A binder for this site on the ABM domain-containing protein from Ktedonobacterales has to solve a mixed chemical problem. Aromatic and aliphatic side chains lie among charged and polar ones, across helices, strands and proline-rich loop, so covering the greasy surface also means accommodating groups that need hydrogen-bond partners. All structures and binding effects here are predicted by computation, not measured in a laboratory.

Target sequence: MNITKVQYTVRAEYAAQNKANIDRVVSELRALQRTDLQYSVFVQDDGKTFIHLPRFASKEAEEVFSSLESFKTFVSELQASQPEVPPQAVHLSIVASTNDMLS

Starting binder, 88 residues: QSDLERAFELSDELQEMLRNDDDDEEKARRIIEEMKELLERLKRRRAAAGGSDDEFKAENDEIDFLSFFLRFLKPFLFSRIRRKKRNQ

Predicted structure:
């Protein structure tokens, strides 16, 4: 029962493109119809600090996610945009959730 | 120091290199190679162990985090280092 938090801050002019790229990742994930992978992305009030909360219930789920062409494009374009704050990742344990798929 | 503790220390060091815009490509490669070796050792230890699933579930979750960490952050480490060297 594990969540990774990835946080970064993009340049303001890249924020709209970043959201569009994330939407493509989410659309591709929905098409896979997996139950062992959850993925939520949030933006702070500044409109440019993004927080990603992927959760993988298996090694296969992580590998499927990381192999998505939309995810690879998202990472490559984010890197090329030269974020104001580079990505930082933190391992989190779930204390409690009302969503059974997250526990 | 356990292999898992060492792997997390190395992950923190890579993230610090990103925050500080550290362009030491050789250092990043050495750290990534050591993390890969530690992860392989952890996987072998897990395969050999006879403990309960609950006992190894937390360790497997941490191994999955470190694997994802490398896949997500690696492009930022090498691409930024290469780009800075080219621009100088």
């Amino acid at each position: 029962m594990n969540i990774t938090k990835v946080q970064y801050t993009v340049r303001a002019e890249y924020a709209a493109q970043n959201k569009a790229n994330i939407d493509r990742v989410v659309s591709e994930l929905r098409a896979l119809q997996r139950t062992d992978l959850q993925y939520s992305v949030f933006v702070q009030d500044d409109g440019k600090t993004f927080i990603h909360l992927p959760r993988f219930a298996s090694k296969e789920a992580e590998e499927v996610f990381s192999s998505l062409e939309s995810f690879k494009t998202f990472v490559s374009e984010l890197q090329a945009s030269q974020p104001e704050v580079p990505p930082q990742a933190v391992h989190l344990s779930i204390v409690a959730s009302t969503n059974d798929m997250l526990s | 120091q356990s292999d898992l503790e060492r792997a997390f220390e190395l992950s923190d060091e890579l993230q610090e290199m990103l925050r500080n815009d550290d362009d030491d490509e050789e250092k990043a490669r050495r750290i990534i190679e050591e993390m890969k070796e530690l992860l392989e050792r952890l996987k072998r230890r897990r395969a050999a162990a006879g403990g309960s699933d609950d006992e190894f579930k937390a360790e497997n979750d941490e191994i999955d985090f470190l694997s994802f960490f490398l896949r997500f952050l690696k492009p930022f480490l090498f691409s930024r280092i290469r780009r800075k060297k080219r621009n100088q």

The starting binder meets the target through its first and third helices. Each mutant is compared with its parent, the best design up to that point. Residues belong to the binder unless marked as the target's.

## Mutant 1: positions 65 and 68

Binding-wise, the F65->I, F68->N mutant is predicted to be impaired. In the parent, both rings project from helix 3: F65 covers target T4, A89, V90 and H91, and F68 lies against target T4, P54, F56, E62, F65 and F71. The mutant cannot be placed reliably. A polar amide probably suits the aromatic surroundings of position 68 poorly, though the substitutions cannot be judged separately.

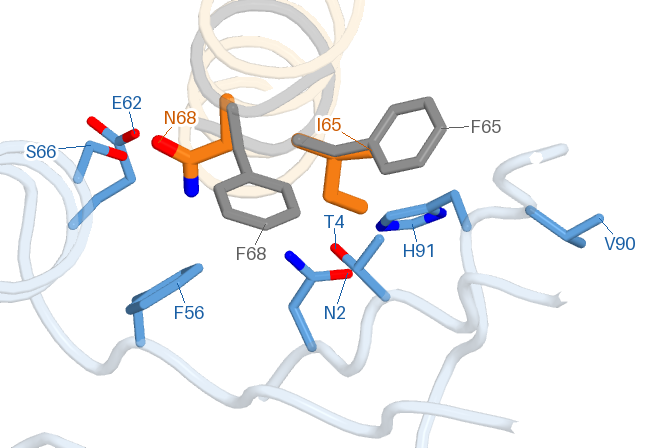
F68->N and F65->I laid onto the parent's pose near target T4, F56 and H91, with old side chains gray, new ones orange and target residues blue. In every panel, a dashed line is a polar contact in that particular model; the text counts only contacts that most of the models share.

## Mutant 2: positions 65 and 73

Carrying F65->L and L73->Y, the binder is about unchanged in predicted binding. L65 moves to target N2, I3, P54 and F56, while Y73 keeps the contact with target P87 and adds a hydrogen bond to its backbone. D61 gains a salt bridge to target R55, but Q15 and R19 lose their hydrogen bonds to target Q88. Gains and losses seem to cancel, and the parent stays.

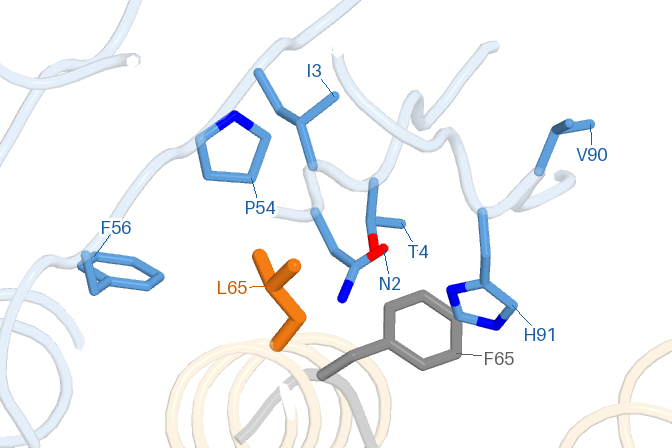
F65->L with target N2, I3, P54, F56 and H91.

## Mutant 3: positions 15 and 61

The computed effect of Q15->L with D61->K on binding is negative. In the parent, Q15 on helix 1 hydrogen-bonds to target Q88 and the backbone of target A89, and D61 on helix 3 bonds to the backbone of target M1. Leucine's side chain cannot hydrogen-bond, and lysine reverses the charge. Either could explain why no dependable pose emerges.

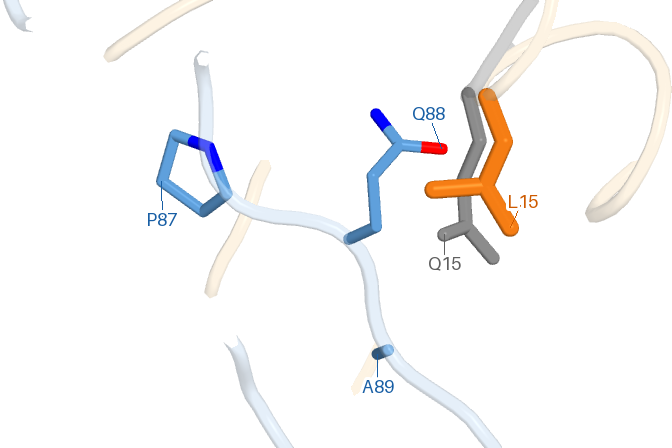
Q15->L laid onto the parent's pose beside target P87, Q88 and A89.

## Mutant 4: position 76

Following F76->W, the binder is expected to bind more weakly. F76, on helix 3, nestles among target L78, Q79, P83 and P87, whereas the mutant's placement is uncertain. Tryptophan is also aromatic, so the likely difficulty is fitting its larger ring system into this space.

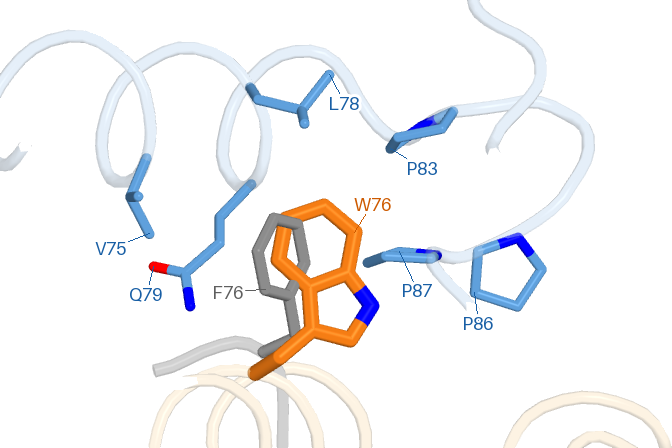
F76->W among target L78, Q79, P83 and P87.

## Mutant 5: positions 15 and 76

With Q15->Y and F76->S, the modelled complex appears less stable than the parent's, and it has no trustworthy pose. Serine is too small to replace the ring against target L78 and the nearby prolines, while tyrosine puts bulk where an amide bonded to the target backbone. Both may contribute.

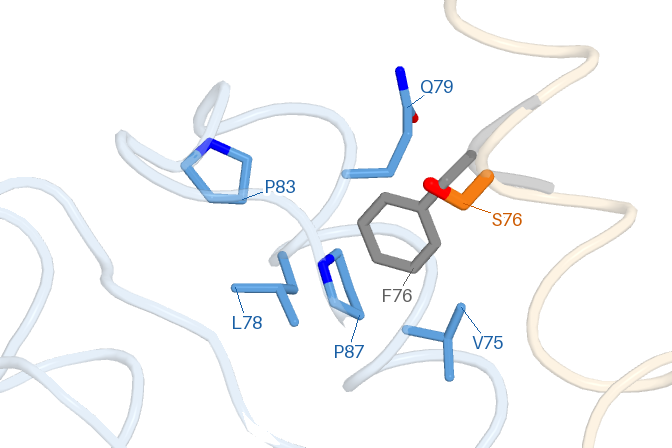
F76->S laid onto the parent's pose near target L78, P83 and P87.

## Mutant 6: position 15

Binding-wise, the Q15->N mutant is predicted to be improved. Asparagine keeps the hydrogen bonds to target Q88 and A89 with a side chain one carbon shorter. Elsewhere, R46 reaches target K59 and L73 reaches target A89. The shorter amide may make the same bonds with less flexibility to give up. This mutant becomes the parent.

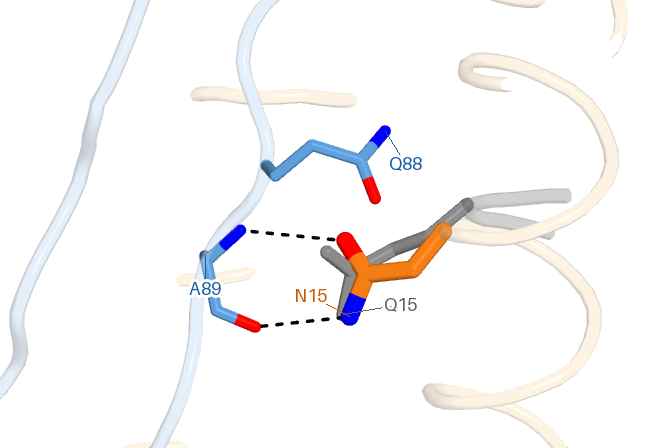
Q15->N beside target Q88 and A89.

## Mutant 7: position 68

Carrying F68->P, the binder is impaired in predicted binding. Of the broad patch that F68 covers, proline touches only target T4, leaving target P54, F56, F65 and F71 without this partner. Neighboring F65 also loses target A89 and V90. Besides removing the aromatic ring, proline probably strains helix 3.

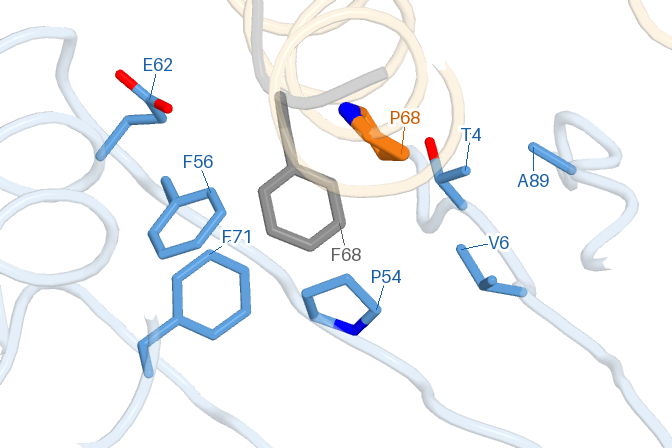
F68->P with target T4, P54, F56 and F71.

## Mutant 8: positions 15 and 61

The computed effect of N15->F with D61->V is roughly neutral. F15 gives up the hydrogen bonds of N15 and leans on target P86 and Q88, while V61 trades a hydrogen bond to target N2 for contact with target R55. The binder shifts, bringing F65 to target K5 and V6. New packing may offset the lost polar contacts, but the parent is retained.

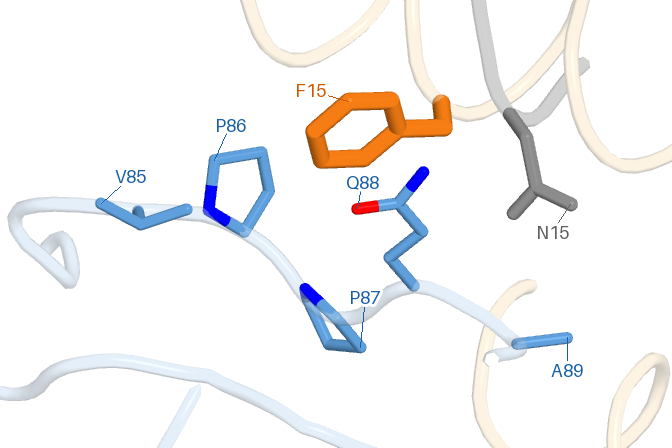
N15->F near target P86, Q88 and A89.

## Mutant 9: positions 65 and 72

Following F65->S and F72->Y, the binder is expected to bind more weakly, and its position on the target is unresolved. The parent's F72, on helix 3, sits in a nonpolar pocket of target V6, F71, F74 and P87. Tyrosine could bury an unpaired hydroxyl there, although the simultaneous loss of the F65 ring leaves the cause open.

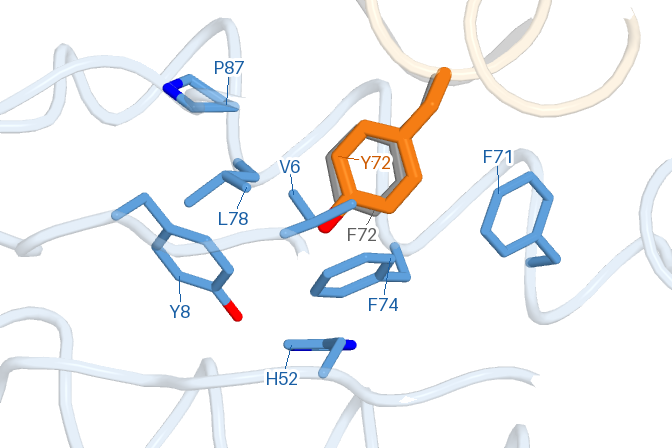
F72->Y among target V6, F71, F74 and P87.

## Mutant 10: positions 61 and 67

With D61->I and S67->G, the modelled complex appears less stable than the parent's. I61 still touches target N2 but no longer hydrogen-bonds to it, and L18 loses target P86. Position 67 only grazes target E62 before and after. Since valine at 61 is tolerated in mutant 8, glycine loosening helix 3 is a plausible contributor.

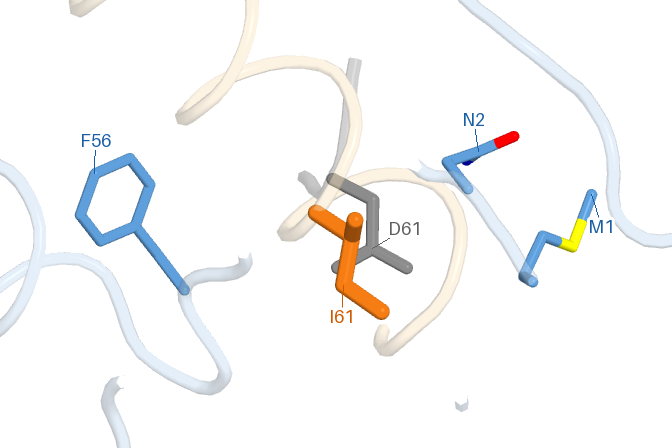
D61->I beside target M1, N2 and F56.

## Mutant 11: positions 18 and 71

Binding-wise, the L18->F, R71->H mutant is predicted to be impaired. In the parent, L18 on helix 1 rests against target P86, and R71 on helix 3 against target S66. The mutant yields no credible arrangement. Phenylalanine may crowd the proline loop, or the shorter, mostly neutral histidine may be a poor partner for the acidic surface around target E62.

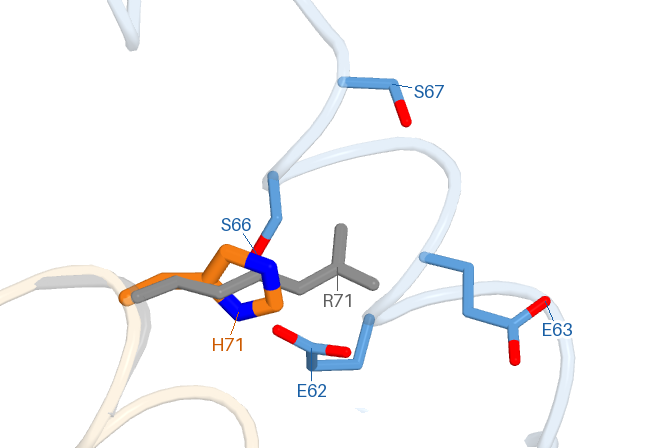
R71->H near target E62, E63 and S66.

## Mutant 12: positions 65 and 83

Carrying F65->A and R83->W, the binder is improved in predicted binding. A65 gives up the ring's packing and forms a backbone hydrogen bond with target T4. Late in helix 3, W83 meets target Q82, where arginine had no lasting partner. S11 and E62 gain hydrogen bonds to target H91 and N2, respectively. A small residue at 65 may let the helix settle closer, but neither substitution is tested alone. Both pass into the new parent.

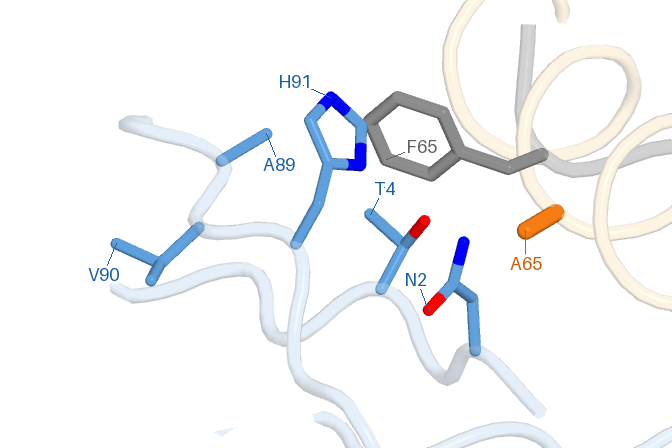
F65->A with target N2, T4, A89 and H91.

## Mutant 13: positions 72 and 80

The computed effect of F72->R with R80->Q is negative. R72 leaves the pocket of target V6, F71 and F74, forming a salt bridge with target E62 and a hydrogen bond to target S66 as the binder shifts. Position 80 touches target Q79 either way. The new polar contacts apparently do not repay the loss of the buried ring.

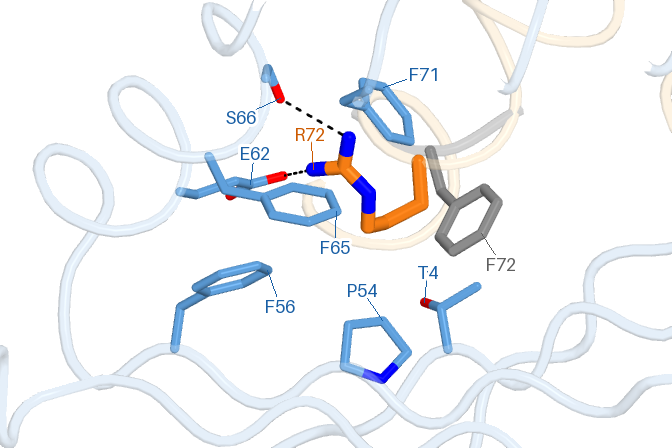
F72->R, with the parent laid onto the new pose, near target E62, F65, S66 and F71.

## Mutant 14: positions 15 and 46

Following N15->Q and R46->Q, the binder is expected to bind more weakly. Q15 still bonds to the backbone of target A89 but loses the hydrogen bond to target Q88, and Q46 on helix 2 drops the contact with target K59. Hydrogen bonds from S11, R19 and A65 also disappear. This agrees with the preference for asparagine in mutant 6, though position 46 may share the cost.

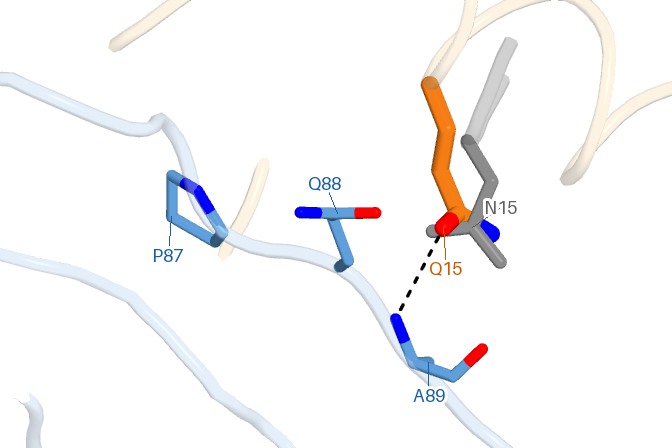
N15->Q beside target P87, Q88 and A89.

## Mutant 15: positions 71 and 75

With R71->K and P75->R, the modelled complex appears more stable than the parent's. Where R71 only touched target S66, K71 hydrogen-bonds to it and forms a salt bridge with target E62. R75 keeps the contact with target V75 and extends to target K72, despite their like charges. D64 gains a hydrogen bond to the backbone of target K59, while A65 loses its bond to target T4. The salt bridge and the removal of a proline from helix 3 may both help. The pair is carried forward.

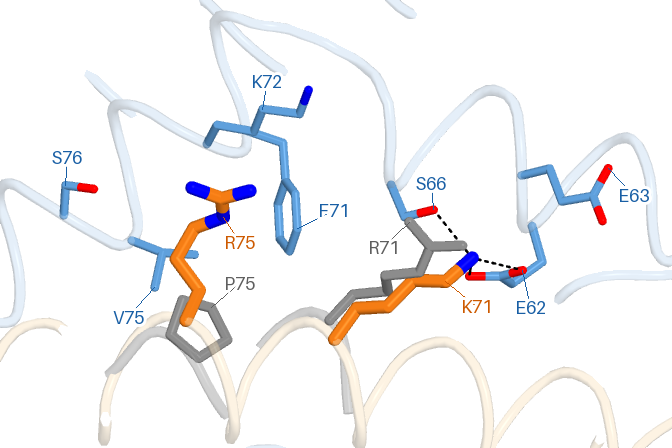
R71->K and P75->R with target E62, S66, K72 and V75.

## Mutant 16: positions 64 and 72

Binding-wise, the D64->G, F72->G mutant is predicted to be severely impaired. G64 loses the hydrogen bond to target K59. G72 merely brushes target V75, vacating the pocket of target V6, F71, F74 and P87. An empty hydrophobic pocket and two helix-weakening glycines probably add up to the large loss.

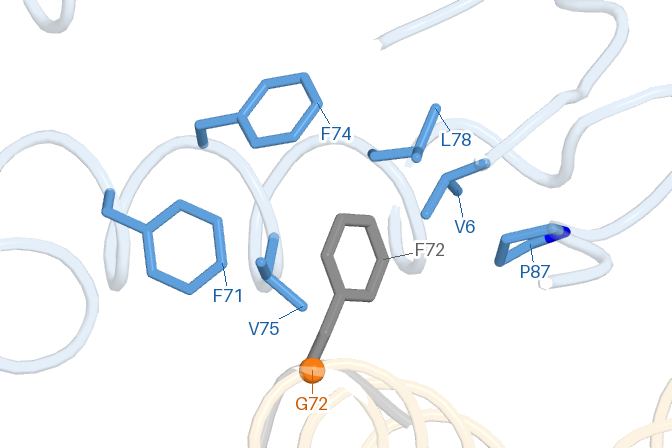
F72->G with target V6, F71, F74, V75 and P87.

## Mutant 17: positions 43 and 83

Carrying K43->N and W83->E, the binder is improved in predicted binding. N43, on helix 2, keeps the contact with target K59 without placing a positive charge beside it. W83 only skims target Q79 and Q82 in the parent, whereas E83 hydrogen-bonds to target Q79. Either change could supply the gain, and both are kept.

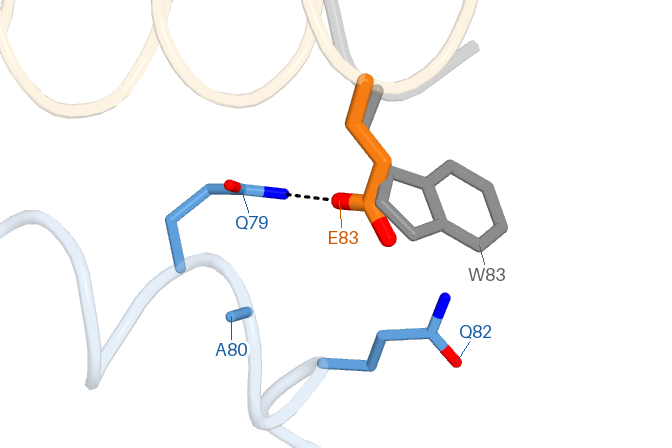
W83->E near target Q79, A80 and Q82.

## What the target wants

Mutant 17 is the best design overall, with a confidently modelled interface and far better predicted binding than the start. It carries Q15->N, K43->N, F65->A, R71->K, P75->R and R83->E.

Final binder: QSDLERAFELSDELNEMLRNDDDDEEKARRIIEEMKELLERLNRRRAAAGGSDDEFKAENDEIDALSFFLKFLKRFLFSRIREKKRNQ

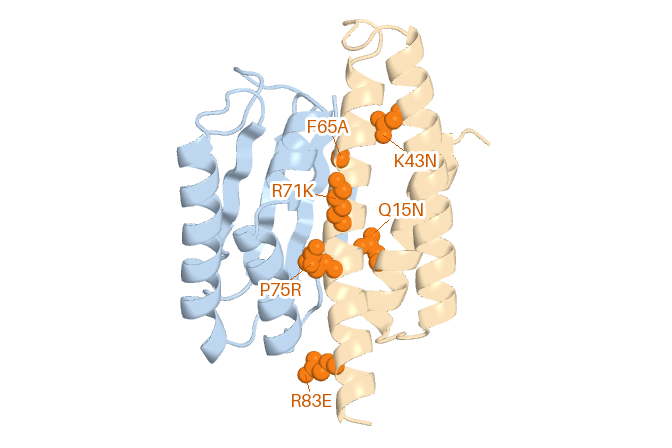
The final complex, with the target pale blue, the binder pale orange and side chains that differ from the start as orange spheres.

The predictions favor three phenylalanines along helix 3: F68 against target P54, F56, F65 and F71; F72 in the pocket of target V6, F71, F74 and P87; and F76 against target L78, P83 and P87. Every mutant altering one of them fares worse, although only positions 68 and 76 are tested alone. Position 65 needs no ring, and alanine serves in the best design.

Around this core, the predictions favor polar side chains matched to their partners. The clearest case is asparagine over glutamine at 15, facing target Q88 and A89. Lysine at 71 for target E62 and S66, arginine in place of proline at 75, glutamate at 83 for target Q79, and neutral asparagine at 43 beside target K59 are each supported only as part of a pair. D64 is retained as a partner for the backbone of target K59.

The predictions argue against introducing glycine or proline into the binding stretch of helix 3, putting polar or charged groups in the three aromatic positions, and enlarging F76 to tryptophan.